Nanobody design against a Burkholderiales acyl-CoA thioesterase

Target thioesterase: MFVKDKIIRFQHCDPAGIVFYPHYFVLMHELVEDWFTEGIGQSYAQFVKQHGMGLPMVKVECEFLTPNSIGDVISLGLSVKRIGGSSIVLHVRGTARGRESLRSTLTVVHASLRDLRPVRVPDELRSAMARFMES

Starting nanobody (VHH): QVQLQESGGGLVQAGGSLRLSCAASGTISRIDLMGWYRQAPGKEREFVATILSSGYTNYADSVKGRFTISRDNAKNTVYLQMNSLKPEDTAVYYCAVIDDDDDAYAYWGQGTQVTVSS

Predicted complex (target, then binder):
Amino acid sequence: MFVKDKIIRFQHCDPAGIVFYPHYFVLMHELVEDWFTEGIGQSYAQFVKQHGMGLPMVKVECEFLTPNSIGDVISLGLSVKRIGGSSIVLHVRGTARGRESLRSTLTVVHASLRDLRPVRVPDELRSAMARFMES
Amino acid sequence: QVQLQESGGGLVQAGGSLRLSCAASGTISRIDLMGWYRQAPGKEREFVATILSSGYTNYADSVKGRFTISRDNAKNTVYLQMNSLKPEDTAVYYCAVIDDDDDAYAYWGQGTQVTVSS
Repeated sequence: MFVKDKIIRFQHCDPAGIVFYPHYFVLMHELVEDWFTEGIGQSYAQFVKQHGMGLPMVKVECEFLTPNSIGDVISLGLSVKRIGGSSIVLHVRGTARGRESLRSTLTVVHASLRDLRPVRVPDELRSAMARFMES
Repeated sequence: QVQLQESGGGLVQAGGSLRLSCAASGTISRIDLMGWYRQAPGKEREFVATILSSGYTNYADSVKGRFTISRDNAKNTVYLQMNSLKPEDTAVYYCAVIDDDDDAYAYWGQGTQVTVSS
């Protein structure tokens, strides 16, 4: 499982000091990019800029369980559920203070950014993603 | 529907060797990825080794040079030769496969216990 800690800041919160839910999606997208760069070991920026490739999101399911407040440290864990020819299904769990904040399933597609056509995940990348397979 | 049968686990002294095997059966067209993962008591499951149908292999740093993964595509069987075993290799070892179809579900075996005594 790939894990990143994030600090909930003022910008993430509504006037009650509770995370406004769209910011969780931004945090999860950052997690996917960090996973690609730090976990997979391939620069996401170069993947986009030099190769014209990306991981466009095609489906998101998310359960918001325990609210998070300003100052919380949320631990976001990412694992790989499925690796298709070009599609990848990811699970994300967020925890703070020993409690589950969210559960999410993200479907991304390995695709050319020029025409958004799916492109088969090459062997090296597929093998690297398999390091994060969940049981 | 893919079914996995693991074998070859057991008790061995440090420095010893074991060979794990895992046969995939059922309704399958082709298996692209086969691999081994392990889970020690109180720890999360960790990656050990994978092999693709192309022969491309990948190993965890902790097992490089000691473990060798191989496959027999005609038998849909993956093997893990484990040499120079250490007590920290003690775990339940799981076989995993990913079918080369659009569904791309990962199938998991039941696990086989490997215990390395000092």

The site comprises the target's helical stretch from D123 to R131, the neighbouring R120, the tail from M133 to S135, and the strands and loop from K81 to S87. Numbering runs sequentially along each chain and follows no antibody scheme. All structures and effects on binding here are computed predictions, not measurements. Each variant is made from, and compared with, the current lead, initially the starting nanobody.

L52G removes a CDR2 side chain that rests against target D123. The swap is predicted to be very harmful. No reliable binding pose emerges, perhaps because glycine leaves a gap and loosens the loop.

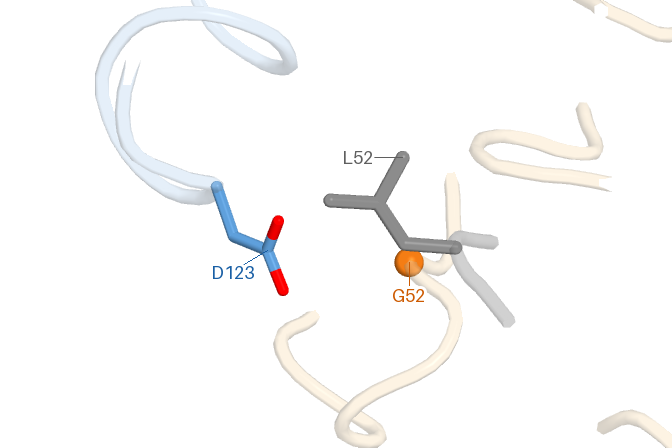
L52G beside target D123, with old side chains in gray, new ones in orange and target residues in blue. Only one of the repeated predictions is pictured each time, with dashes for its possible hydrogen bonds; the description keeps to bonds found in a majority of the models.

Y56N replaces a CDR2 ring lying on target E124 and S127. This is predicted to be very harmful too. The nanobody cannot be placed with confidence, which suggests that asparagine is too small to cover the helix as tyrosine does.

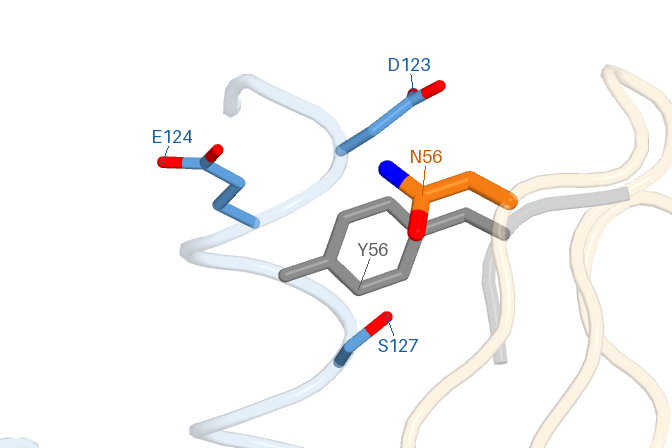
Y56N with target D123, E124 and S127.

D32E lengthens a CDR1 acid that forms salt bridges with target R120 and R126. Predicted to be helpful, it becomes the current lead. E32 keeps the bridges and also leans on R126, so the extra methylene probably adds enough packing to outweigh the like charge of nearby target D123.

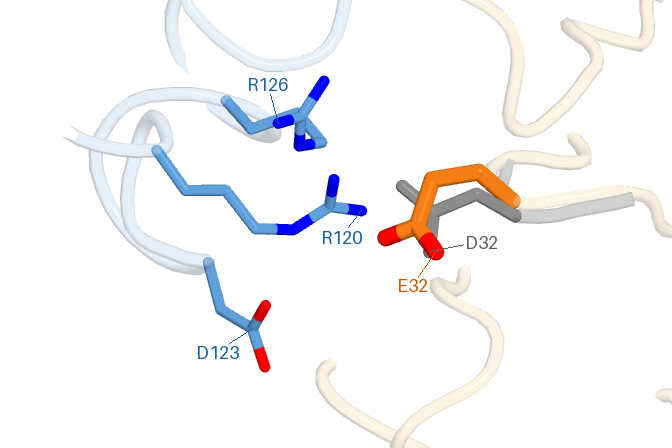
D32E with target R120, D123 and R126.

In CDR3, D102H changes a residue hydrogen-bonded to the backbone of target G85. The prediction is that this is harmful. H102 finds no lasting contact, and the lost bond may matter more than the packing that nanobody W108 gains on target M133.

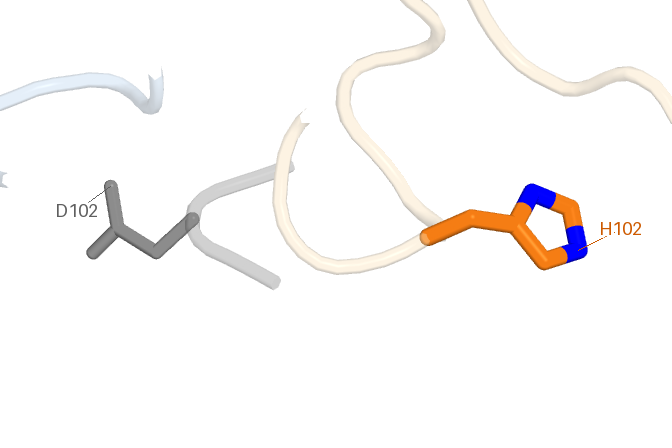
D102H, with the old binder laid onto the new pose.

E32L puts a hydrophobic side chain where the acid pairs with target R120 and R126. It is predicted to be severely harmful. The pose becomes uncertain, and since either acid is accommodated here, the arginines likely need a negative partner.

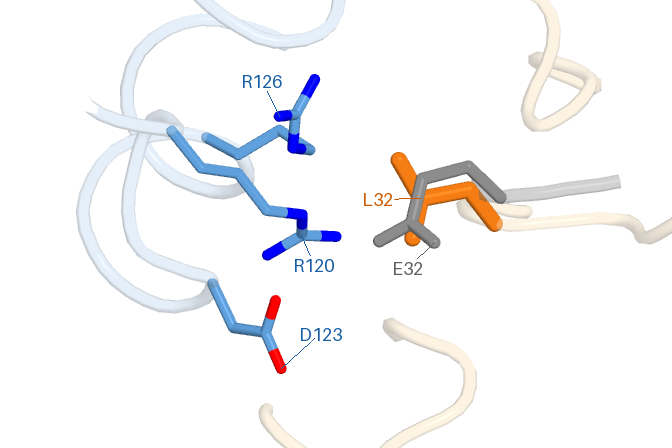
E32L with target R120, D123 and R126.

A104G trims a CDR3 residue that only grazes target R82. The swap is predicted to be very helpful and joins the current lead. G104 makes a backbone-to-backbone hydrogen bond with target I83. Losing the methyl group plausibly gives the loop the room or flexibility to meet that strand.

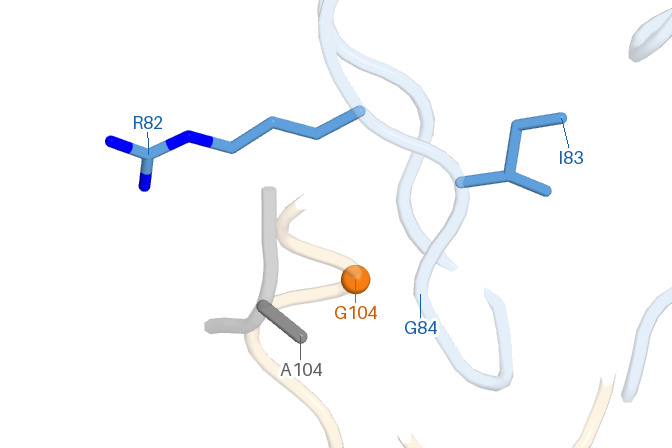
A104G with target R82, I83 and G84.

D102P alters a CDR3 residue whose backbone now hydrogen-bonds to target S87. This variant is predicted to be harmful. P102 retains the bond, so the contacts do not explain the result, though the stiffer backbone or missing charge might.

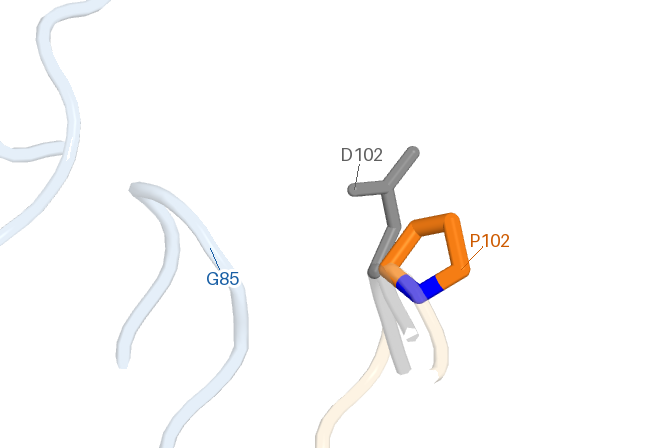
D102P near target G85.

D103Q neutralizes a CDR3 acid in faint contact with target R82 and G84. It is predicted to be harmless but offers no gain and is not kept. Q103 stays just as peripheral. Nanobody D100 loses its salt bridge to target R120, which suggests that this bridge contributes little.

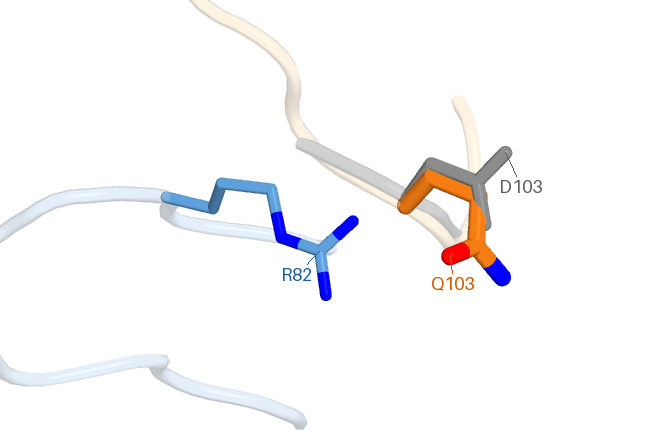
D103Q near target R82.

T50K+S54D+D103G spans CDR2 and CDR3. T50 skims target S127 and A130, S54 hydrogen-bonds to target D123, and D103 brushes target R82 and G84. Together the swaps are predicted to be very harmful. No dependable pose results. D54 might repel D123, or K50 might crowd the helix, but neither is tested alone.

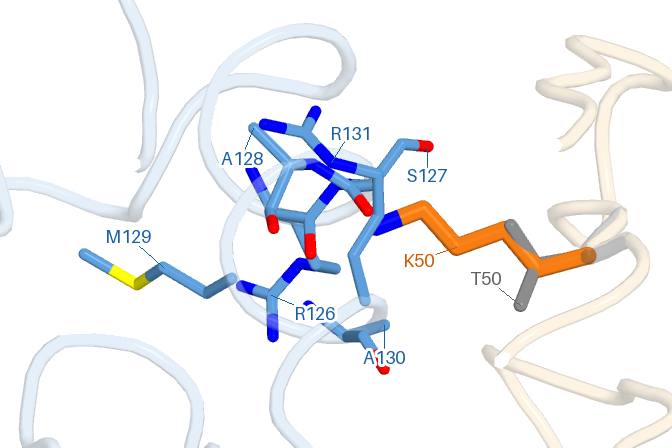
T50K, laid onto the earlier design's pose, with target R126 through R131.

L52F puts an aromatic ring in place of the leucine, which now sits against target D123 and R126. The change is predicted to be highly harmful, leaving no convincing pose. With glycine also failing, this spot appears to need a side chain of about leucine's size and shape.

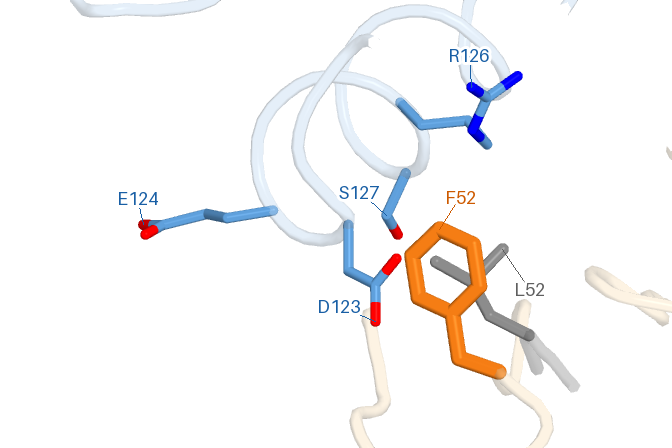
L52F with target D123, E124, R126 and S127.

S29T+N58D+A106P makes a swap in each CDR. S29 has no stable partner, N58 lies against target S127, and A106 just reaches target M133. The combination is predicted to be helpful and becomes the current lead. T29 remains unengaged, D58 keeps S127 and adds a salt bridge to target R131, and P106 settles against M133. Meanwhile nanobody D100 loses its bridge to target R120, and W108 its packing on target E134. The new charge pair and proline packing are plausible causes, but their shares cannot be separated.

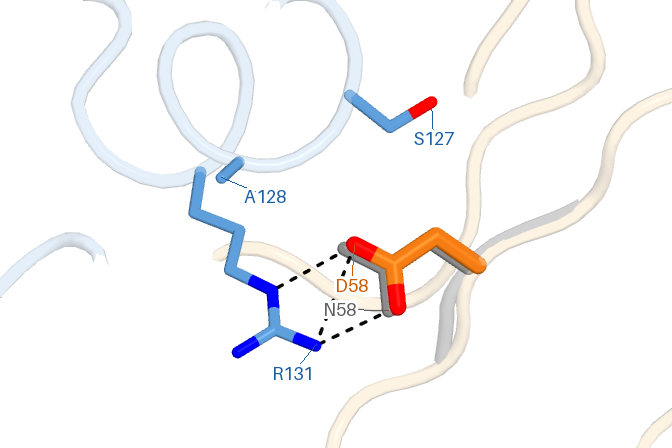
N58D with target S127, A128 and R131.

Y59W enlarges a CDR2 residue in marginal contact with target R131. Predicted to be harmless, it leaves the current lead in place. W59 hydrogen-bonds to R131 through its own backbone, so the larger ring seems to add little.

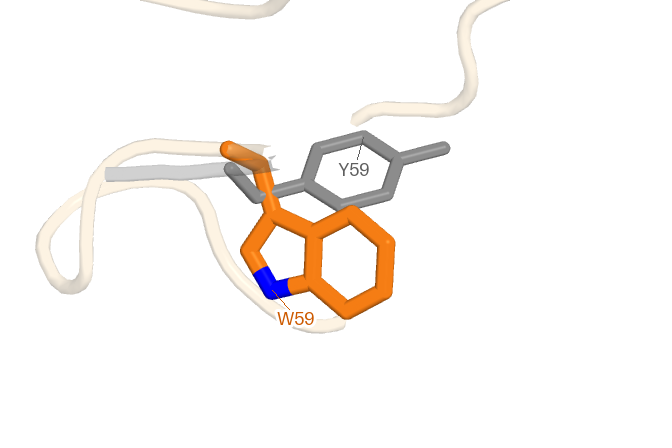
Close-up of Y59W.

L52E+Y59Q+I98E makes its positions more polar. L52 rests on target D123 and R126, Y59 grazes target R131, and I98 in CDR3 nestles against target I83 and M133. The set is predicted to be very harmful, and the complex cannot be modelled confidently. An acid beside D123 and a charge on the hydrophobic patch are both possible causes.

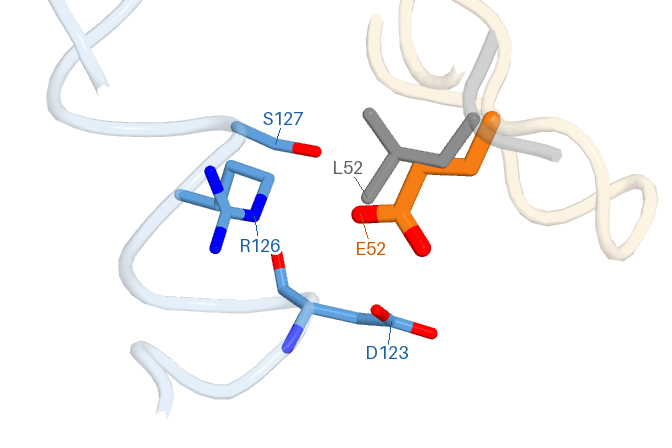
L52E, laid onto the earlier design's pose, with target D123, R126 and S127.

I31P+E32D+G104A combines a CDR1 proline with two reversions. I31 has no persistent contact, E32 pairs with target R120 and leans on R126, and G104 bonds to target I83. This variant is predicted to be very harmful. P31 gains no partner, D32 keeps the bridge but loses the packing, and A104 merely brushes target R82, I83 and G84. Undoing the earlier gains probably matters, although the proline may contribute.

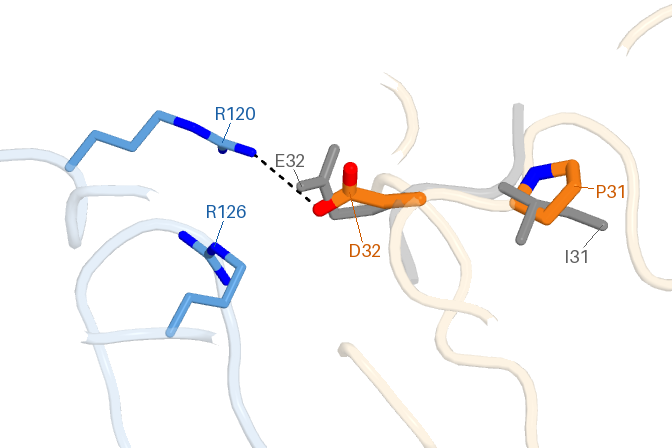
E32D and I31P with target R120 and R126.

G104V adds a branched side chain where the nanobody backbone bonds to target I83. The swap is predicted to be harmful. V104 loses that bond and only skims target R82, while nanobody I98 comes off I83. Nanobody D100 gains a backbone bond with target G85, plus packing and a salt bridge with R120, apparently without compensating. Like alanine, valine seems to keep the loop from meeting the strand.

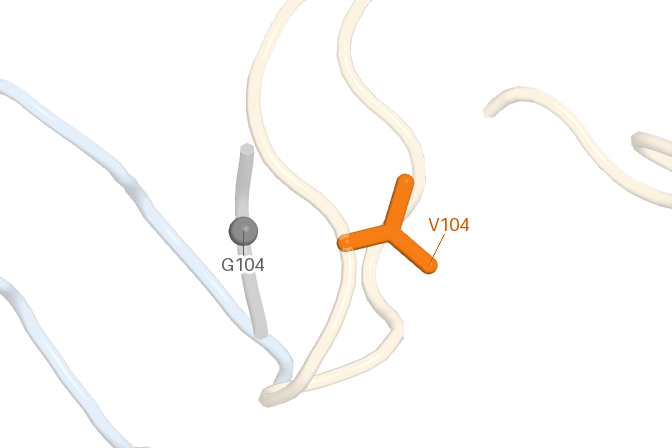
G104V, with the old binder laid onto the new pose.

Y59I exchanges the tyrosine at the fringe of target R131 for an aliphatic residue. It is predicted to be harmless and is not carried forward. The I59 backbone bonds to R131, nanobody D100 regains its bridge to target R120, and P106 meets target R82. These additions bring no clear benefit, and the side chain at 59 seems to matter little.

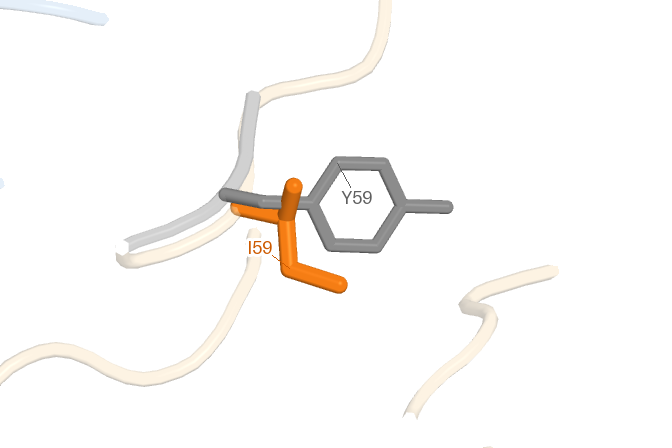
Close-up of Y59I.

D101H replaces a CDR3 acid that lightly touches target G84 and G85. This is also predicted to be harmless, and the current lead stands. H101 makes no sustained contact, so there was probably little to lose.

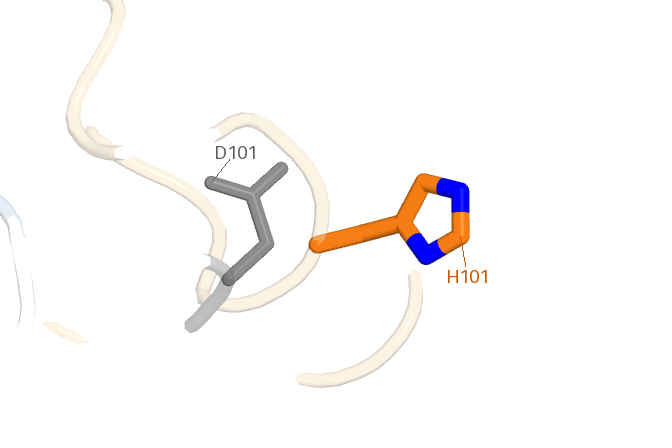
Close-up of D101H.

T50L+L52W+S54K adds bulk across CDR2. T50 grazes target S127 and A130, L52 lies on target D123 and R126, and S54 hydrogen-bonds to D123. The trio is predicted to be severely harmful. No trustworthy pose is found, possibly because of crowding against the helix, though no single swap can be blamed.

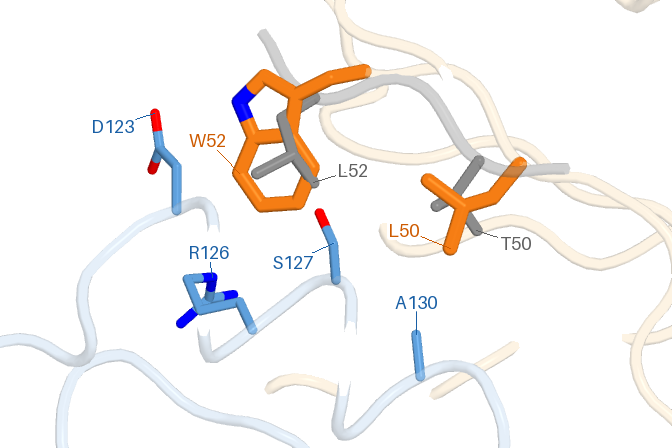
L52W and T50L with target D123, R126, S127 and A130.

The best design overall is S29T+D32E+N58D+A104G+A106P. It has a confidently modelled interface and is predicted to bind far better than the starting nanobody.

Final sequence: QVQLQESGGGLVQAGGSLRLSCAASGTITRIELMGWYRQAPGKEREFVATILSSGYTDYADSVKGRFTISRDNAKNTVYLQMNSLKPEDTAVYYCAVIDDDDDGYPYWGQGTQVTVSS

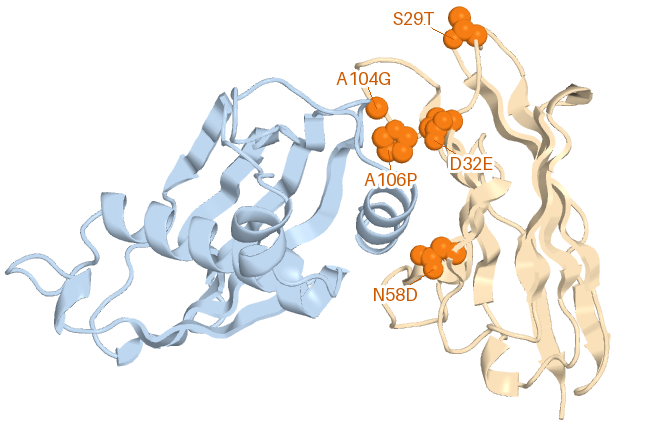
The final complex, with the target in pale blue, the binder in pale orange and side chains that differ from the start as orange spheres.

Along the target helix, the predictions favor nanobody acids facing the arginines: glutamate at 32 for R120 and R126 and, less certainly, aspartate at 58 for R131. Between them, they favor leucine at 52 and tyrosine at 56 covering target D123 to S127, with a small hydrogen-bonding S54 alongside. At the strand, glycine at 104 is preferred, with its backbone bonding to target I83. Nanobody I98 and P106 supply hydrophobic packing around target M133, although neither is tested alone. Framework residues Y37, R45, F47 and W108, never varied, complete the contact with the helix end and tail.

Nanobody positions 59, 101 and 103 tolerate the single swaps tried. The predictions argue against removing the charge at 32, shrinking or enlarging L52, trading Y56 for a small polar residue, replacing D102 with histidine or proline, or adding a side chain at 104. They also disfavor the combinations that bring charge or bulk to 50, 52, 54 and 98.